# Fitting an antibody to an Alistipes thioredoxin

The target is a thioredoxin from Alistipes, and the binder is an antibody Fv. Every structure and outcome here is a computer prediction, not a measurement.

Target sequence: MKDFDKIIWRDAVTLADFFATWCGPCQAMVPVIDRFQTEMNGRADVYRIDVDDPDMLEIVRRYNISSVPTLVIFRRGEVLWRRSGLIGYRELREAFDTIEQREHAVHH

Starting design: VH: QVQLVQSGAEVKKPGESLKISCKGSGYTFTSYQIGWVRQKPGKGLEWVGIIFPLSNWKRYSPSFQGLVTFSADKSSSTAYLQWSSLQASDTAIYYCARDEMYELEILFDVWGQGTTVTVSS VL: QSVLTQPPSASGTPGQRVTISCSGGSSLTGNSRVNWYQQLPATAPKLLIYNNDRRPSGVSDRFSGSKSGTSASLAISGLQSVDEADYFCAAIDSSLGVNLFGGGTKLTVL

In silico complex, binder last:
């Protein structure tokens, strides 16, 4: 919980995967998230948040997570993008690339 | 218009196999999980487990692990519950139900009519 | 072991308010979401309340839900004879990642 706040406030881009152990679609996202993490090679950090973990209750409430799976991209404490439901790798990568281009243009 | 229609009642003997079905219509079948729920005569509801038809991912209640098998056929929008060897204690009504999976809970918003399974010698 | 405890029965007269409890002990947390299902005689269960206190479309506002800590409650106001049914709470046991149903409460309308 405290460590999560420090992570999302960095300049580095963080992909958060909000999931539950009883959620089949969440499990279907694992290969997509794993591929993303591998191909980013340190350009983005990936964190998986179990919405049923009592230690994550405040995080789930703070960011208004109301369904699983939910993906959120953070930078400097801001939500840059979010998506609920299944997506494929191509769609996730295109979203990330768009965000990265936009952040470069705004922050030089 | 969202419906789950289950196969008809079954009368079986101990040791026989059985496969019952649950056909979904009026919605995108592969976008939702299907849960199975048992109700023994005069008793409450018991969660058997859940399947996500798109990926064939399954979770069984510990009480049912190894006793039943879930499957789904995406092309026919049908989920299945199967026993390899029925016992008299399997006598019950078996419901399928759709899980509204975009919530923070398993939420059975649509139920099938139930399939009565009777196992007697 | 994991269990949601409900009283086995409840009763009231037409027009009264009746509550049905659901106690999870260690199976529920402050983060848990409790659902309620109504089962009329010889029919399939029907979703009545979700996410502790929300009503799906088509469910009468005579039904309300609440949760405090590890306990949940279903309230039925303006009791009617058609409310005579079995009522089940349900929630995820987060430590096991499984769904639980309470034992059920048979409501009799006198």
């Amino acid at each position: 919980m405290k460590d999560f706040d420090k992570i999302i406030w960095r300049d580095a881009v963080t992909l958060a995967d909000f999931f539950a152990t009883w959620c089949g679609p969440c499990q279907a996202m694992v290969p997509v998230i794993d591929r993303f993490q591998t191909e980013m090679n340190g350009r983005a950090d990936v964190y998986r948040i179990d919405v049923d973990d009592p230690d994550m209750l405040e995080i789930v409430r703070r960011y208004n997570i109301s369904s699983v799976p939910t993906l959120v991209i953070f930078r400097r404490g801001e939500v840059l993008w979010r998506r609920s439901g299944l997506i494929g790798y191509r769609e996730l990568r295109e979203a990330f690339d768009t965000i990265e281009q936009r952040e470069h243009a705004v922050h030089h | 218009q969202v419906q789950l229609v289950q196969s008809g009642a079954e009368v079986k003997k101990p040791g026989e196999s059985l496969k019952i079905s649950c056909k979904g219509s009026g919605y995108t079948f592969t976008s939702y999980q299907i849960g199975w729920v048992r109700q023994k005569p005069g008793k409450g509801l018991e969660w058997v487990g859940i399947i996500f038809p798109l990926s064939n991912w399954k979770r069984y209640s510990p009480s049912f692990q190894g006793l039943v098998t879930f499957s789904a056929d995406k092309s026919s929008s049908t989920a299945y519950l199967q026993w390899s060897s029925l016992q008299a204690s399997d006598t019950a009504i078996y419901y399928c139900a759709r899980d509204e999976m975009y919530e923070l809970e398993i939420l059975f918003d649509v139920w099938g009519q139930g399939t009565t399974v009777t196992v007697s010698s | 072991q994991s269990v949601l405890t409900q009283p086995p029965s409840a009763s009231g007269t037409p027009g009264q308010r009746v509550t049905i409890s659901c106690s999870g002990g260690s199976s529920l947390t402050g983060n848990s979401r409790v659902n309620w299902y109504q089962q009329l005689p010889a029919t399939a269960p029907k979703l009545l309340i979700y996410n502790n206190d929300r009503r799906p479309s088509g469910v009468s506002d005579r039904f309300s839900g609440s949760k405090s800590g590890t306990s949940a409650s279903l309230a039925i106001s303006g009791l009617q004879s058609v409310d005579e049914a079995d009522y089940f709470c349900a929630a995820i046991d987060s430590s096991l990642g499984v769904n639980l149903f309470g034992g059920g409460t048979k409501l009799t309308v006198l």

Numbering runs sequentially along each chain, rather than by an antibody scheme.

The starting design sits over the target's W22–P25 stretch. Heavy-chain Q33, F52, W57 and M101 gather around G24 and P25, while heavy-chain I106 and light-chain I92 meet W22. Heavy-chain L104 reaches the I65–S67 loop, and light-chain N31 hydrogen-bonds to the backbone of target V51. Each variant is built on, and compared with, the best design so far.

## Around the target's T21 and W22

Heavy-chain R59 grazes target T21, and heavy-chain L104 rests against target V51, I65, S66 and S67. If we introduce R59->Y and L104->S together, does binding go down?

Prediction: Yes, it drops, and the model cannot place the antibody reliably. Serine may give up useful nonpolar contact, but this variant cannot separate the two changes.

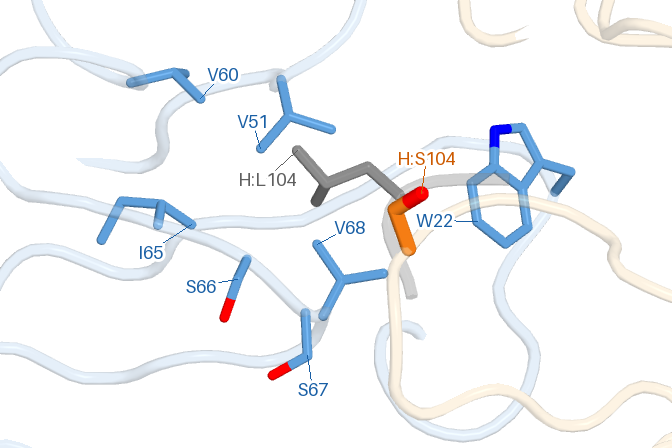
Heavy-chain L104->S, overlaid on the earlier pose, with the old side chain gray, the new one orange and target residues, including V51 and I65–V68, blue. In every panel, a dashed line is a polar contact in that particular model; the text counts only contacts that most of the models share.

Light-chain G97, in CDR-L3, brushes target T21 and W22. Is binding impaired by G97->S?

Prediction: Yes, it is impaired, even though the serine hydrogen-bonds to T21. Glycine's small size or backbone freedom may be worth more than that bond.

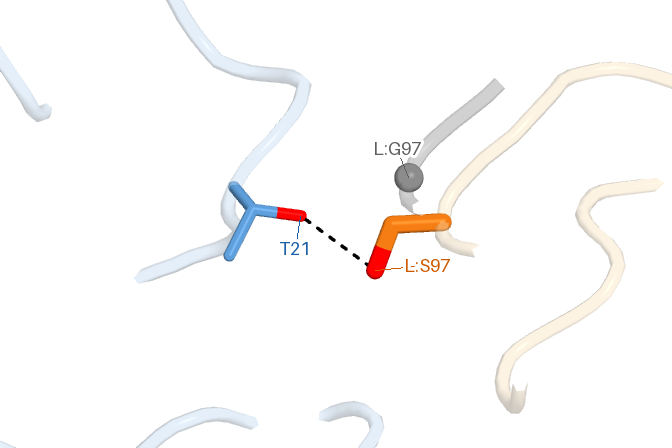
Light-chain G97->S beside target T21.

## Over the target's G24 and P25

Heavy-chain F52, in CDR-H2, lies against target G24, P25 and L86. What would you expect F52->L to do to binding?

Prediction: Probably weaken it. No dependable pose emerges. A flat ring likely covers the glycine and proline better than a branched side chain can.

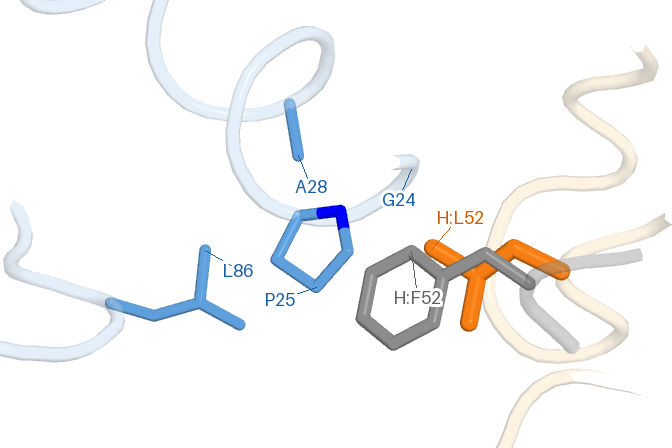
Heavy-chain F52->L near target G24, P25, A28 and L86.

Nearby, heavy-chain S55 only just reaches target A28. How does predicted affinity respond to S55->R?

Prediction: It falls sharply, and the pose becomes uncertain. Serine's slight contact does not explain this, though a long, charged arginine may simply not fit.

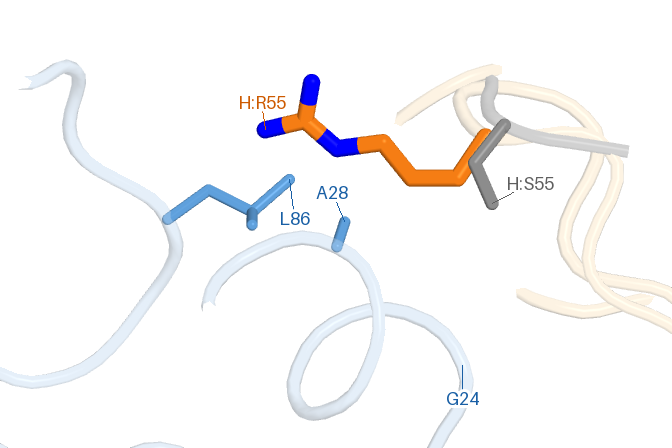
Heavy-chain S55->R, overlaid on the earlier pose, near target G24, A28 and L86.

Heavy-chain Q33 hydrogen-bonds to the backbone of target W22 and G24 and touches P25, while light-chain I92 leans on W22. What does heavy-chain Q33->V with light-chain I92->L do to the interaction?

Prediction: It loosens it greatly, leaving no reliable pose. Valine cannot make glutamine's side-chain hydrogen bonds, and leucine reshapes a tryptophan contact. Either could be responsible.

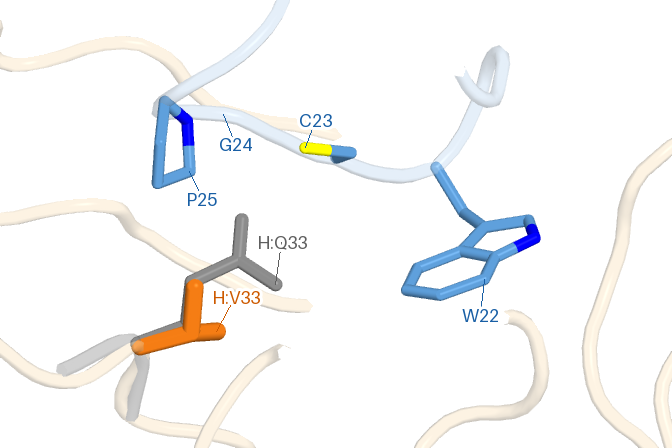
Heavy-chain Q33->V, overlaid on the earlier pose, beside target W22–P25.

## CDR-H3 and its neighbors

Heavy-chain E105 skims target W22, and heavy-chain F108 has no lasting target contact. If we introduce E105->S and F108->L, does binding go down?

Prediction: No, it goes up, and both changes are carried forward. S105 still skims W22 and L108 stays out of contact, while heavy-chain R59 now settles against target T21. The loop may sit more comfortably, but neither change can take the credit alone.

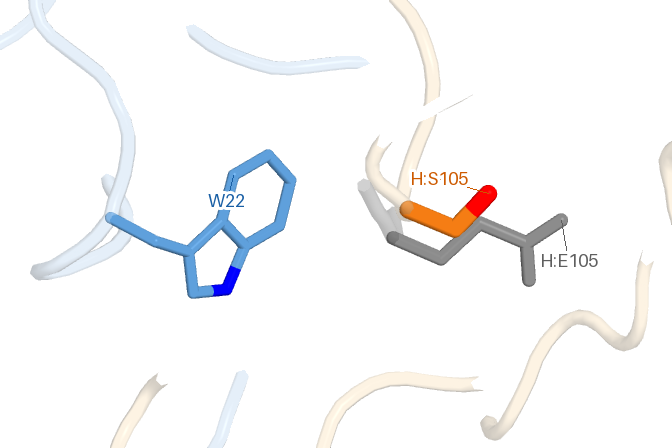
Heavy-chain E105->S beside target W22.

Heavy-chain F52 now covers target G24 and P25. Is binding impaired by F52->Y?

Prediction: No, it is about the same, so F52 stays. Tyrosine keeps those contacts, consistent with the ring doing the work.

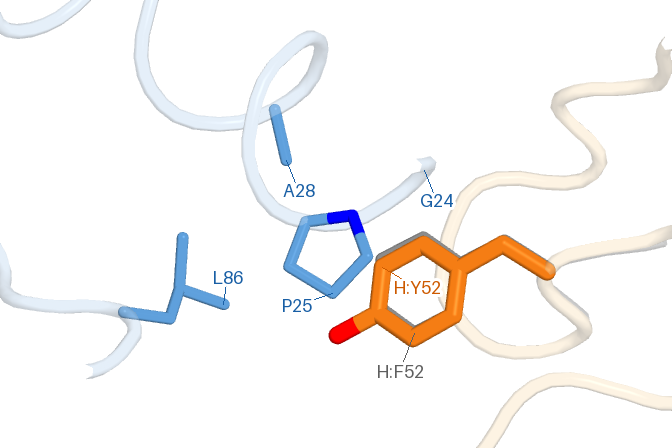
Heavy-chain F52->Y near target G24, P25, A28 and L86.

Heavy-chain L104 currently meets target V51, S66 and S67. What would you expect from L104->A?

Prediction: Probably weaker binding. The alanine's backbone hydrogen-bonds to that of S66, and light-chain N31 regains its bond to the V51 backbone, but leucine's packing is gone. Side-chain bulk seems to matter here, which also fits the earlier serine variant.

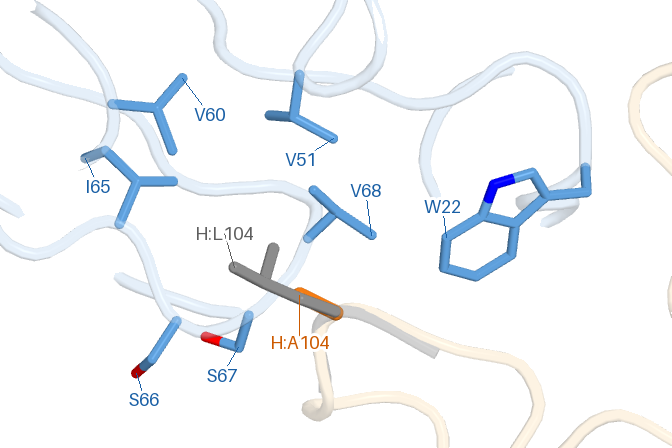
Heavy-chain L104->A near target W22, V51, V60 and I65–V68.

Heavy-chain I106 presses against target W22. How does predicted affinity respond to I106->F?

Prediction: It falls. Phenylalanine still contacts W22, heavy-chain L104 reaches target V68, and heavy-chain R59 trades packing against target T21 for a hydrogen bond to its backbone. The larger ring may nudge its neighbors into a poorer fit.

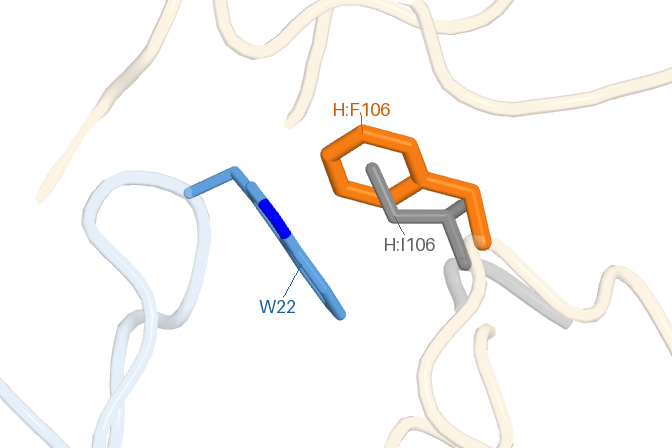
Heavy-chain I106->F beside target W22.

## CDR-L3 and the heavy-chain ring

Light-chain N99, in CDR-L3, makes no sustained contact with the target. What does N99->L do to the interaction?

Prediction: It tightens it greatly, and the change is kept. L99 makes no sustained contact either, but heavy-chain L104 regains target I65. The effect is presumably indirect: leucine may pack better within the antibody and steady its binding loops.

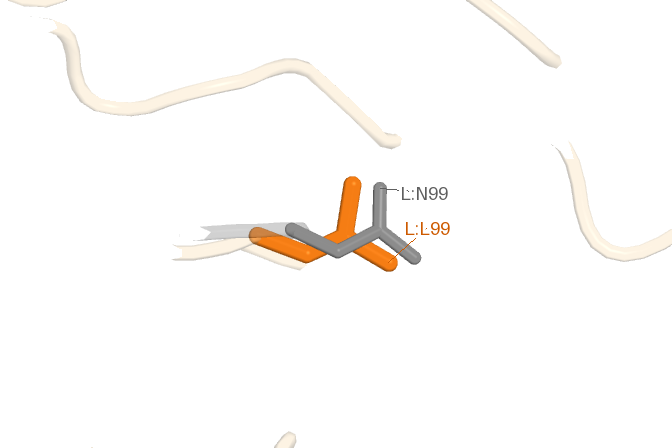
Light-chain N99->L, with no target residue close enough to draw.

With light-chain L99 in place, heavy-chain F52 still lies over target G24 and P25. If we introduce F52->Y now, does binding go down?

Prediction: Yes, this time it drops. The ring keeps its contacts, but others shift. Heavy-chain Y102 gains target S67, heavy-chain R59 loses its packing on target T21, and light-chain N31 swaps backbone hydrogen bonds, from target L57 to V51 and D53. Tolerance for the extra hydroxyl apparently depends on the rest of the design.

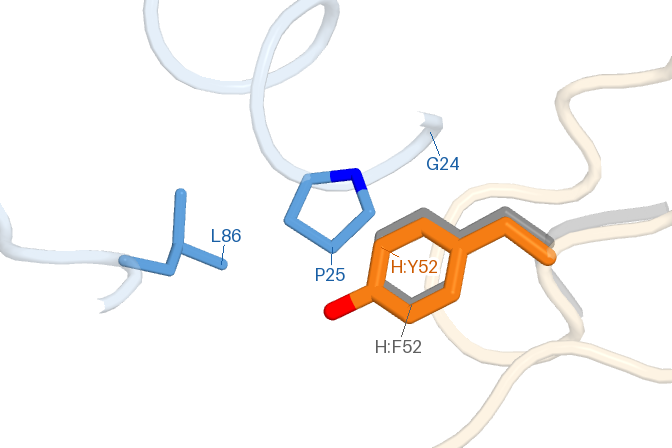
Heavy-chain F52->Y near target G24, P25 and L86.

Light-chain I92 sits against target W22. Is binding impaired by I92->T?

Prediction: Yes, severely. Threonine still touches W22, but heavy-chain R59 loses its packing on target T21, and light-chain N31 bonds to the backbone of target V51 instead of L57. A smaller, polar side chain probably suits the tryptophan poorly. The earlier paired leucine change suggests shape might matter too.

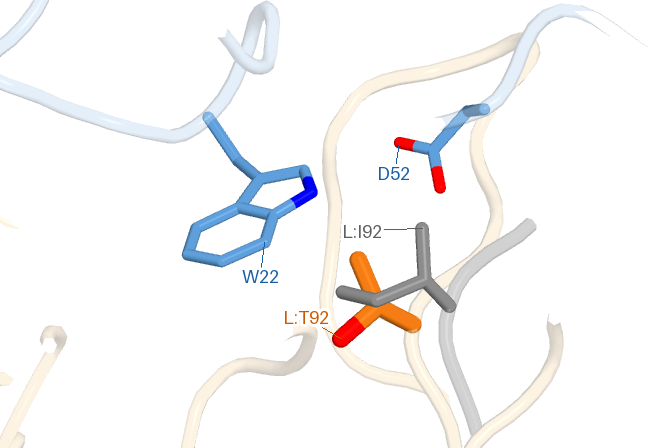
Light-chain I92->T near target W22 and D52.

## The rim of the interface

Heavy-chain Y102, in CDR-H3, rests on target G85. What would you expect Y102->K to do to binding?

Prediction: Probably strengthen it, so the change is kept. Lysine only brushes target S66, but neighboring heavy-chain E103 forms a backbone-to-backbone hydrogen bond with it. Light-chain N31 now bonds to the backbone of target V51 and D53 rather than L57. Removing the bulky ring may let CDR-H3 lie closer to the S66 loop.

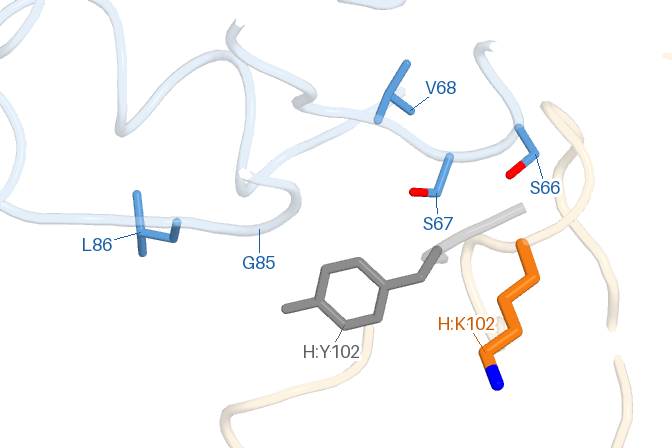
Heavy-chain Y102->K near target S66–V68, G85 and L86.

Heavy-chain L54, in CDR-H2, lightly touches target L86. How does predicted affinity respond to L54->I?

Prediction: It falls. Isoleucine makes no lasting target contact. Branching closer to the backbone may shorten its reach or disturb the loop.

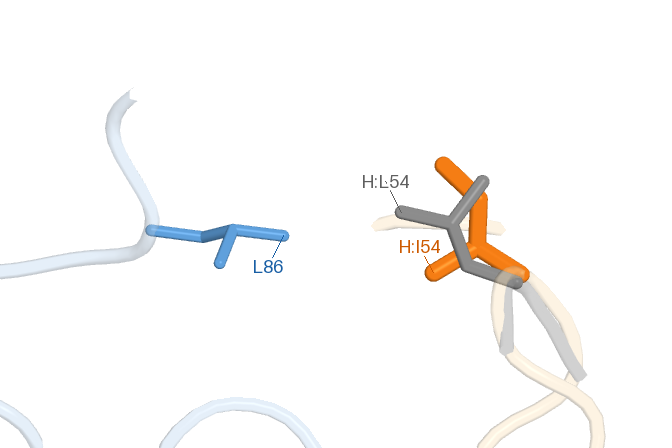
Heavy-chain L54->I near target L86.

Heavy-chain R59 lies against target T21. What does R59->K do to the interaction?

Prediction: Nothing notable, so R59 stays. Lysine hydrogen-bonds to T21, and the backbone of light-chain G30 bonds to target R61. Either long, positive side chain seems to serve.

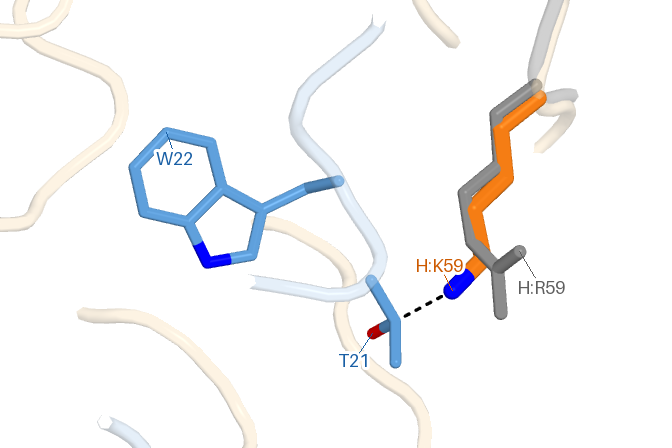
Heavy-chain R59->K beside target T21 and W22.

## What this target wants

The best design overall carries heavy-chain Y102->K, E105->S and F108->L, plus light-chain N99->L. It has a confidently modelled interface and is predicted to bind far better than the start.

Final design: VH: QVQLVQSGAEVKKPGESLKISCKGSGYTFTSYQIGWVRQKPGKGLEWVGIIFPLSNWKRYSPSFQGLVTFSADKSSSTAYLQWSSLQASDTAIYYCARDEMKELSILLDVWGQGTTVTVSS VL: QSVLTQPPSASGTPGQRVTISCSGGSSLTGNSRVNWYQQLPATAPKLLIYNNDRRPSGVSDRFSGSKSGTSASLAISGLQSVDEADYFCAAIDSSLGVLLFGGGTKLTVL

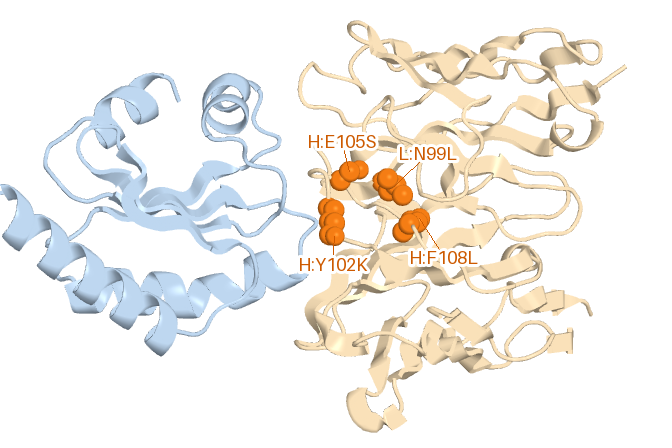
The final complex, with the target pale blue, the binder pale orange and side chains that differ from the start as orange spheres.

The predictions favor a close, largely nonpolar fit around target W22–P25: isoleucines at heavy-chain 106 and light-chain 92 against W22, and phenylalanine at heavy-chain 52 over G24 and P25. Heavy-chain W57 and M101, neither varied, complete that cover, while heavy-chain Q33 and light-chain N31 hydrogen-bond to the target's backbone.

They also favor leucine at heavy-chain 104 against target V51 and I65–S67, lysine over tyrosine at heavy-chain 102, and arginine or lysine at heavy-chain 59. Positions outside direct contact matter too, notably leucine at light-chain 99.

The predictions argue against shrinking heavy-chain L104, making light-chain I92 polar, enlarging heavy-chain I106, heavy-chain S55 or light-chain G97, and swapping heavy-chain L54 for isoleucine. On this surface, a new hydrogen bond does not by itself mean stronger predicted binding.